Biochemist: The target is a DUF922 domain-containing zinc-dependent protease from Hyphomicrobiales, possibly just one domain of it: MGLLAGLLFLGGWTVKGTEVTERYYPIAGRSHAELLASVKRHGPRGGSAYGIGFIDFFPGYRFETKSGACRIRDADVGLRIALKLPQWKGPDDAPRSVKRLAARFERAIRAHEFQHVKIAKRHARRMAQALSRMRAEDNCWILRRKANELIARHKKEHLGSQRAFDNRTRKGIKRLL

The starting design is a 79-residue minibinder: MFDKERYSPAVRKLAEELSEEEIERLAEKSAGFSPRLSGLLFALQVEQIRVDPGAFDASGGPADYTEEDAAALRRALAE

Here is the predicted structure of the unmutated complex.
Amino acid sequence: MGLLAGLLFLGGWTVKGTEVTERYYPIAGRSHAELLASVKRHGPRGGSAYGIGFIDFFPGYRFETKSGACRIRDADVGLRIALKLPQWKGPDDAPRSVKRLAARFERAIRAHEFQHVKIAKRHARRMAQALSRMRAEDNCWILRRKANELIARHKKEHLGSQRAFDNRTRKGIKRLL
Amino acid sequence: MFDKERYSPAVRKLAEELSEEEIERLAEKSAGFSPRLSGLLFALQVEQIRVDPGAFDASGGPADYTEEDAAALRRALAE
């Protein structure tokens, strides 16, 4: 009786699917040197990074009790992501070569930061699939503990993937300017 | 303008106390964080990059956090 299918939401306060919020820092200049100086002055982490992103996972599921066994149902993993990206602020009459360099920089940094989003989405999908495939347990508290451990393992793997991506791409990003 | 009720006093104090390096250390440890603690860390990270304070949507975020949540994050940092 008190063993009815449990409705339990872990994380996922308001986030289903992927929510990406973009914020911008200004870049400007009339020369390559001025553009680089602007990026260094205004960029994230005191100018040592050209873009940055932060990611939060929102796993959710419910318990279903059937024939004395507890199982996870309706597993989903939402994402909330915040990005900080460069945005050209002028001047409009800067040399065409400088404006083209700034546009290429904007596009390249945006593409790089959206690879972080792609990586996060891959791990969110893997986590949801792993939750959905968990074996039934005789006790929902045991299942909850194991689900929490699984979530933590997937978050750790995600952090490792993000770090590896940045390590592989660091030199190419630095060469953009 | 950002609604001042979007950040509890506990979150504002914590954001003032923690350095960028300390927040990065927390991020390295964050895989085992509860949803509330992960959300608090996310709010602090977003605070670091905010150029326009009115743009952050704190639905279910910083305004809901208490001194106990801040203390939990401080403990995680010390570990």

How does it sit?

Structural biologist: Every structure and outcome here is a model's prediction, not a measurement. The binder's third helix lays Phe42, Gln45 and Ile49 against the target's strands around Phe54. From its second helix, Glu20 and Glu24 form salt bridges with target Arg45, while its Ala31 and Ser38 meet a target helix at Lys155.

Biochemist: Binder Ser38 hydrogen-bonds to target Lys155, and binder Phe42 rests on target Phe54, Ile55, Asp56, Arg80, Ile81 and Ala82. Might the S38H, F42D variant be expected to bind more poorly?

Structural biologist: Yes, far poorer binding is expected, and no reliable pose emerges. Trading a broad aromatic ring for a carboxylate near target Asp56 is probably costly, though His38 may share the blame.

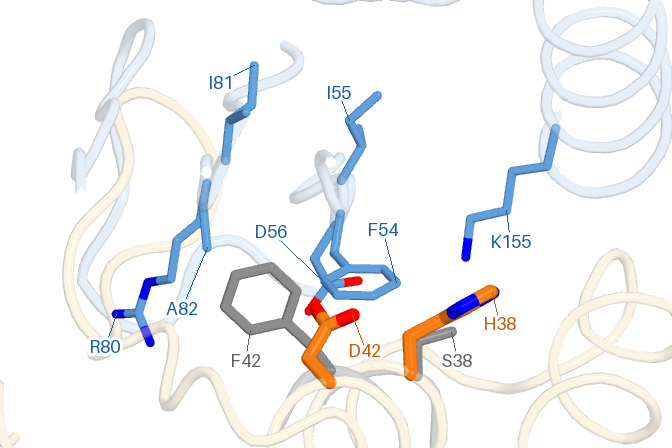
F42D and S38H, laid onto the earlier pose near target Phe54, Asp56 and Lys155, with old side chains gray, new ones orange and target residues blue. Each close-up shows one of several predicted models, with close polar atoms joined by dashes; the text follows the consensus of the predictions, so the two can differ.

Biochemist: Binder Ala31 touches target Lys155 and Lys156. Binder Ile49 touches target Phe54 and Lys84, with a backbone hydrogen bond to the latter. How does A31M with I49W compare with the incumbent?

Structural biologist: It probably underperforms badly, and the model cannot place it with confidence. Both side chains grow, so either might crowd the interface.

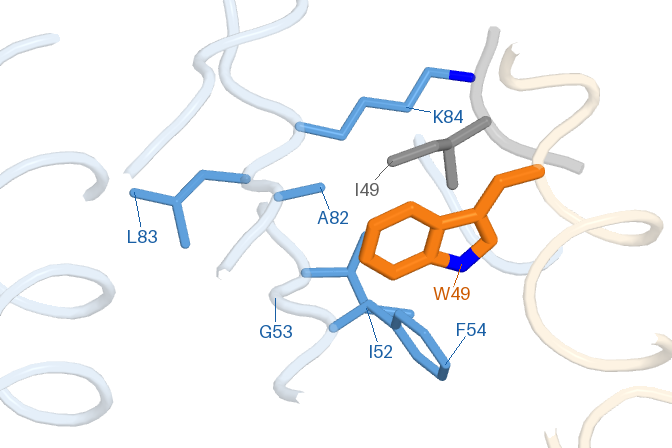
I49W beside target Phe54, Ala82 and Lys84.

Biochemist: Binder Glu24 leans on and pairs with target Arg45, and binder Ala27 grazes target Leu159. Do E24D and A27S strengthen the hold?

Structural biologist: Yes, predicted binding strengthens, making this the incumbent. The shorter Asp24 keeps the salt bridge but not the packing, and Ser27 still only grazes Leu159. These contacts don't explain the gain or assign it to either change.

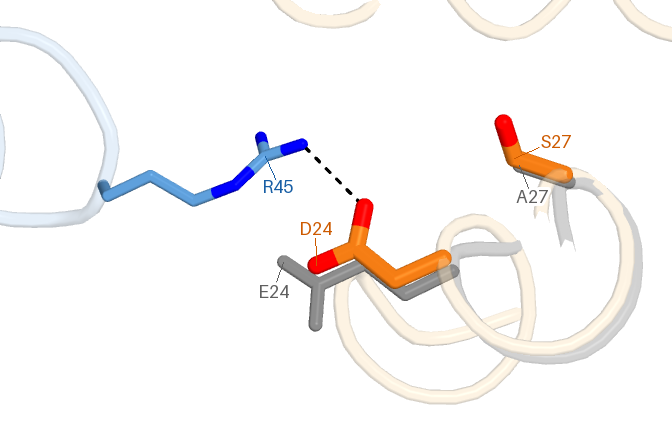
E24D and A27S, with target Arg45.

Biochemist: In the loop after the binder's third helix, Arg50 brushes target Lys84 and Ala58 has no stable partner. Are R50G and A58F together enhancing, neutral or detrimental for affinity?

Structural biologist: Enhancing, by prediction, and both carry forward. The new Phe58 lies against target Arg80, and Gly50 brushes target Arg23. Target Ala82 now meets binder Val46 in place of Phe42. The ring may add buried surface, and glycine may ease the turn or remove repulsion from Lys84, but their shares are inseparable.

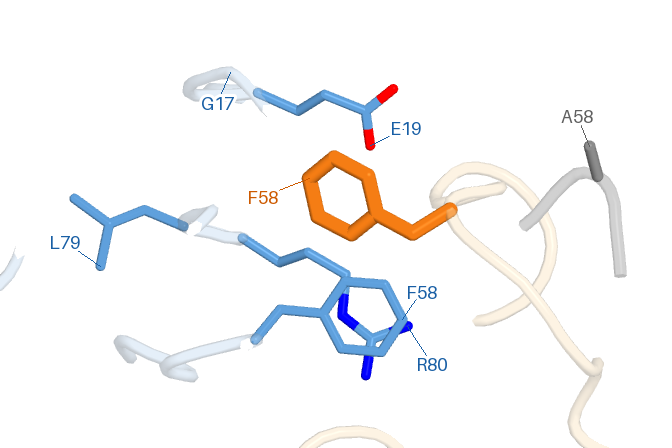
A58F near target Glu19, Phe58 and Arg80, with the old binder laid onto the new pose.

Biochemist: Binder Ala31 still sits against the two target lysines, and binder Phe42 spans the strands from target Phe54 to Ile81. Should A31W with F42Y bind worse?

Structural biologist: Yes, much worse binding is expected, with no trustworthy pose. Tryptophan may be too bulky, or tyrosine's hydroxyl may be buried without a partner.

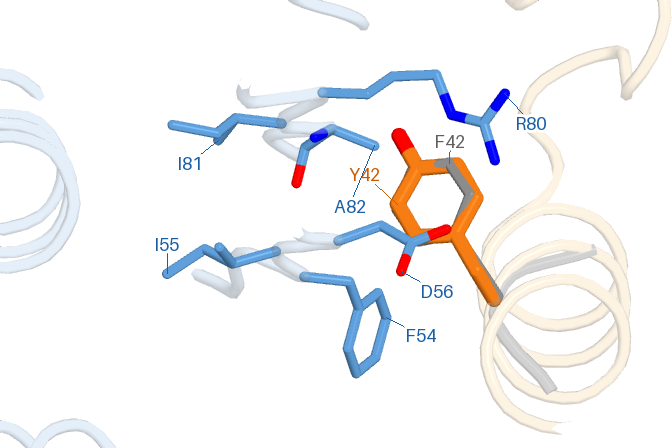
F42Y among target Phe54, Asp56, Arg80 and Ile81.

Biochemist: Evaluate D24G with F42M, replacing the binder's salt bridge from Asp24 to target Arg45 and its ring over the strands.

Structural biologist: It probably falls far below the incumbent, and its placement is uncertain. Glycine gives up the charge and tends to loosen helices, while methionine lacks a flat, rigid face. Either could matter.

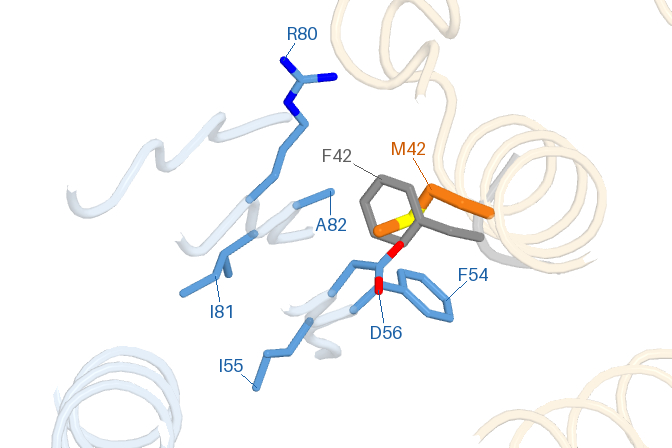
F42M beside target Phe54, Ile55 and Ile81.

Biochemist: Binder Asp57 makes only slight contact with target Glu19. Does D57S tighten the grip?

Structural biologist: Yes, modelled binding improves, and Ser57 joins the incumbent. It hydrogen-bonds to Glu19 through both backbone and side chain. Replacing a like charge with a small donor plausibly turns repulsion into attraction.

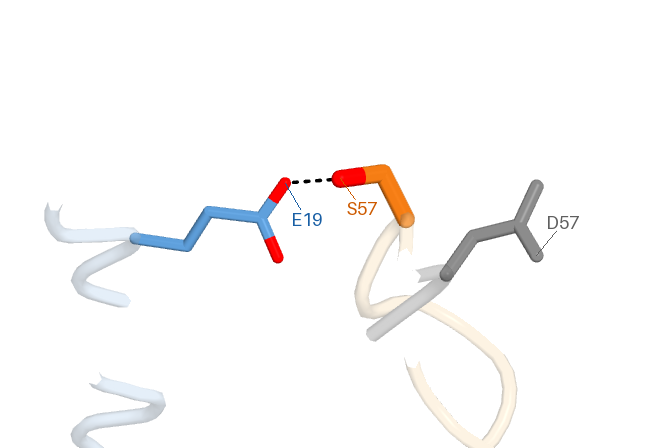
D57S next to target Glu19.

Biochemist: Binder Ile49 now nestles against target Phe54, Ala82, Leu83 and Lys84. How would you classify I49L?

Structural biologist: Detrimental to predicted affinity. Leucine keeps three of those neighbors but loses Leu83, and binder Val46 parts from target Phe54. The two side chains are equal in size, so the branching pattern seems to matter.

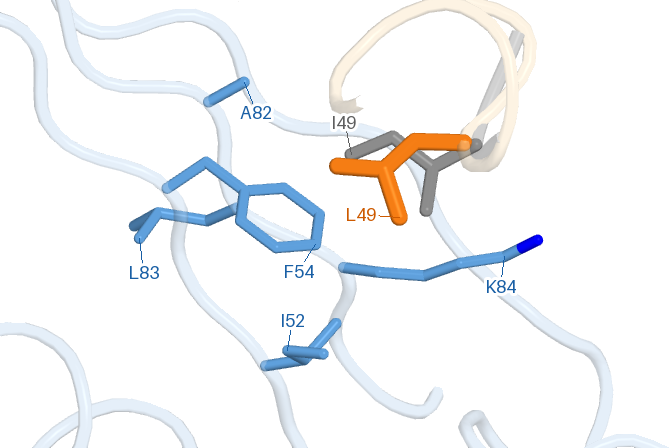
I49L among target Phe54, Ala82, Leu83 and Lys84.

Biochemist: Ala55, in the binder's loop, has no lasting target contact. Might A55E weaken binding?

Structural biologist: No, binding should be similar, so the incumbent stays. Glu55 gains a salt bridge with target Arg23, but an exposed ion pair may only repay the cost of shedding water and ordering the side chains.

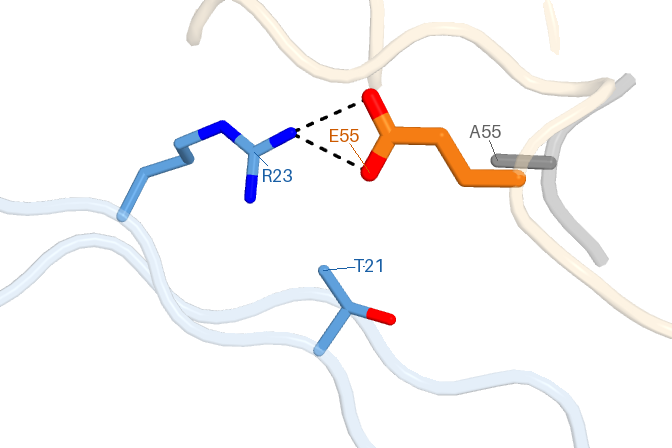
A55E near target Thr21 and Arg23.

Biochemist: Binder Val46 lies on target Phe54 and Ala82, sharing that patch with Ile49. How does V46T with I49L measure up?

Structural biologist: It probably underperforms the incumbent. Thr46 merely skims Ala82 and Leu49 again misses Leu83, although binder Phe58 picks up target Lys16. A hydroxyl may suit this greasy patch poorly, but I49L alone already sets the design back, so threonine's cost is unclear.

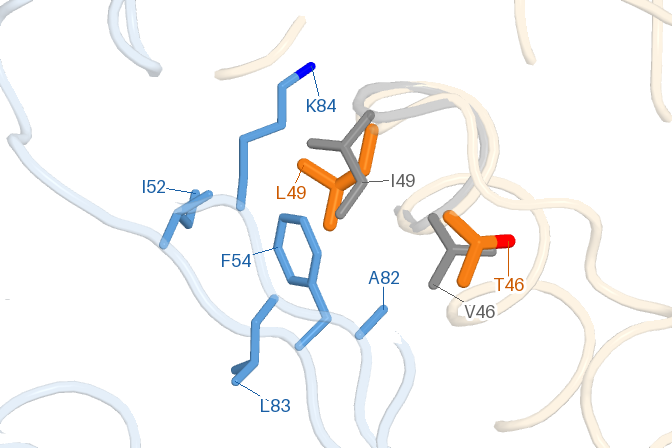
I49L and V46T beside target Phe54, Ala82 and Leu83.

Biochemist: Pro35, in the binder's third helix, makes no consistent contact. Does P35Q strengthen binding?

Structural biologist: No, predicted binding stays roughly where it was, and proline remains. Gln35 reaches the target's Phe58, but a flexible polar side chain probably gains little from touching that ring.

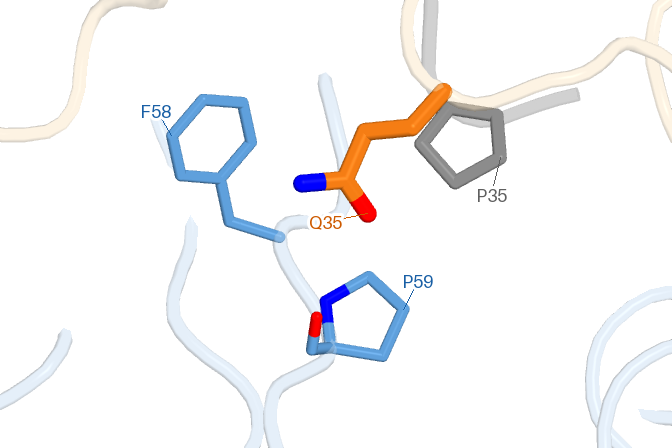
P35Q near target Phe58 and Pro59.

Biochemist: With binder Ile49 on the strand patch and Ala55 free of steady contact, is combining I49L and A55E enhancing, neutral or detrimental?

Structural biologist: Detrimental, the model suggests. Glu55 pairs with target Arg23 again, but Leu49 lacks the Leu83 contact, binder Val46 leaves target Phe54, and binder Gly50 loses a backbone hydrogen bond to Arg23. The salt bridge apparently cannot offset leucine's poorer fit.

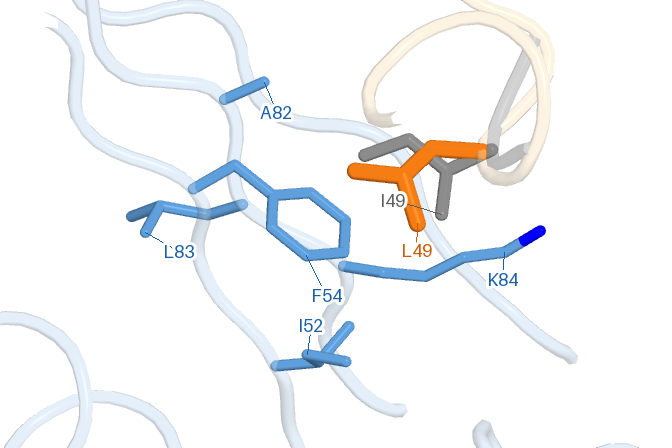
I49L against target Phe54, Leu83 and Lys84.

Biochemist: Binder Val51 touches target Thr21 and Arg23, while the binder's Phe58 now contacts target Glu19, Phe58, Gly78, Leu79 and Arg80. Would you expect poorer binding from V51A with F58W?

Structural biologist: No, it should be about the same, leaving the incumbent in place. Ala51 just brushes its neighbors, Trp58 keeps only Arg80, and binder Val46 loses its packing. Meanwhile binder Phe42 and Phe56 gain target Ala82, and the backbone of binder Ser57 bonds to Arg80. Gains and losses may cancel.

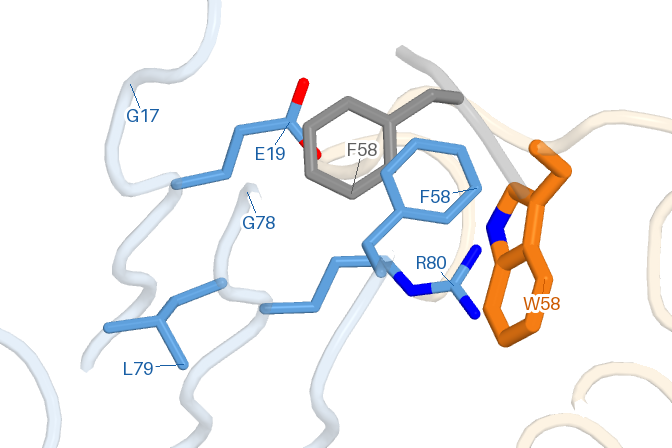
F58W near target Glu19, Phe58, Leu79 and Arg80.

Biochemist: Binder Phe56 covers target Glu19, Thr21, Arg80 and Ile81, and binder Ala31 abuts target Lys155 and Lys156. Evaluate A31L with F56L.

Structural biologist: It is predicted to trail the incumbent by a long way, with no dependable pose. Leucine could be too large at 31, too small to replace the ring at 56, or both.

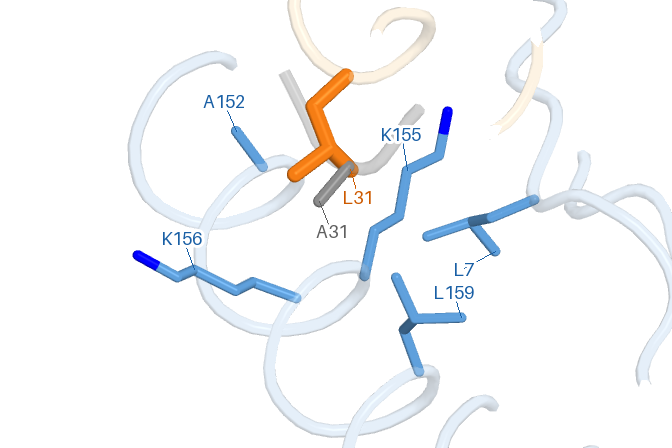
A31L beside target Ala152, Lys155, Lys156 and Leu159.

Biochemist: Binder Glu20 packs and pairs with target Arg45, and binder Phe42 holds its place over the strands. Do E20D and F42L improve the hold?

Structural biologist: No, computed binding gets far weaker, and no convincing pose appears. Aspartate may fall short of Arg45, and leucine may cover too little. Every Phe42 replacement so far fares badly, but each comes with a second change.

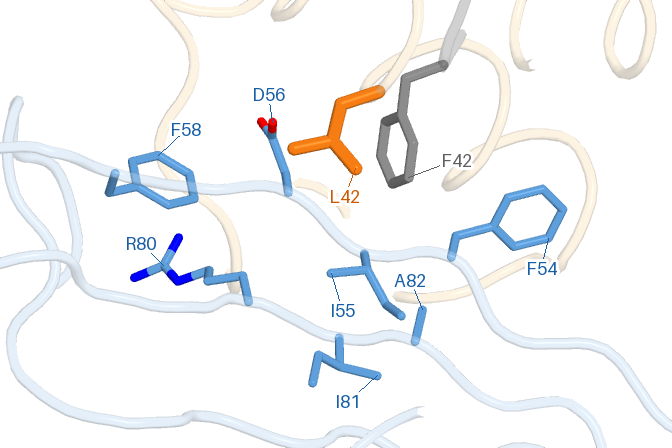
F42L among target Phe54, Asp56, Arg80 and Ile81.

Biochemist: How would you classify A31N alone, where the binder's alanine meets target Lys155 and Lys156?

Structural biologist: Detrimental in the model, though less drastically than the paired changes here. Asn31 still touches both lysines, so lost contacts don't explain it. Since methionine, tryptophan and leucine also appear only in losing variants, I infer that space is limited.

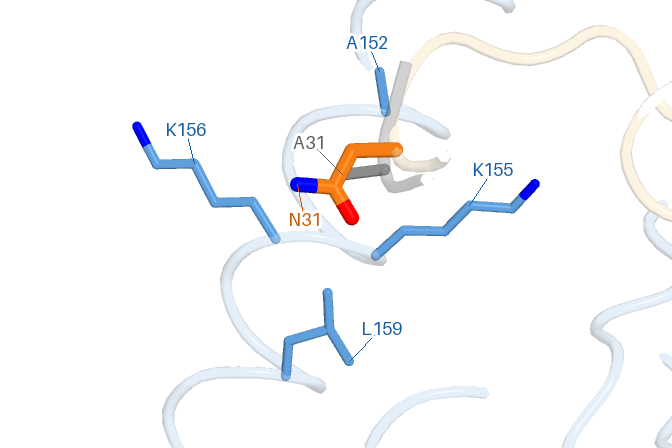
A31N beside target Lys155 and Lys156.

Biochemist: Which design is best overall?

Structural biologist: The one carrying E24D, A27S, R50G, D57S and A58F, which has a confidently modelled interface and is predicted to bind far better than the start: MFDKERYSPAVRKLAEELSEEEIDRLSEKSAGFSPRLSGLLFALQVEQIGVDPGAFSFSGGPADYTEEDAAALRRALAE

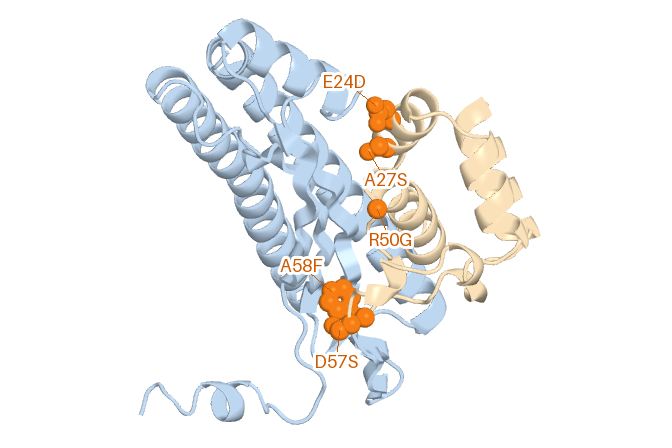
The whole final complex, target pale blue and binder pale orange, with side chains that differ from the start as orange spheres.

Biochemist: So what does this target want from a binder?

Structural biologist: The predictions favor a closely fitted hydrophobic face over the target's strands around Phe54 and Ala82, supplied by binder Phe42, Val46 and Ile49. The preference for isoleucine over leucine is the best isolated. They also favor a loop lying along those strands, with Gly50 bonding to target Arg23, aromatic rings at 56 and 58 against target Arg80, and a small hydrogen-bond donor at 57 for target Glu19.

At the edges, the favored design offers acids at 20 and 24 to target Arg45, along with a hydrogen bond from Gln48, and keeps Ala31 and Ser38 against target Lys155. The predictions argue against an acid facing Glu19, anything larger than alanine at 31 and, on the evidence of paired changes, replacing Phe42. Extra polar side chains at 35 or 55 make contacts but bring no predicted gain.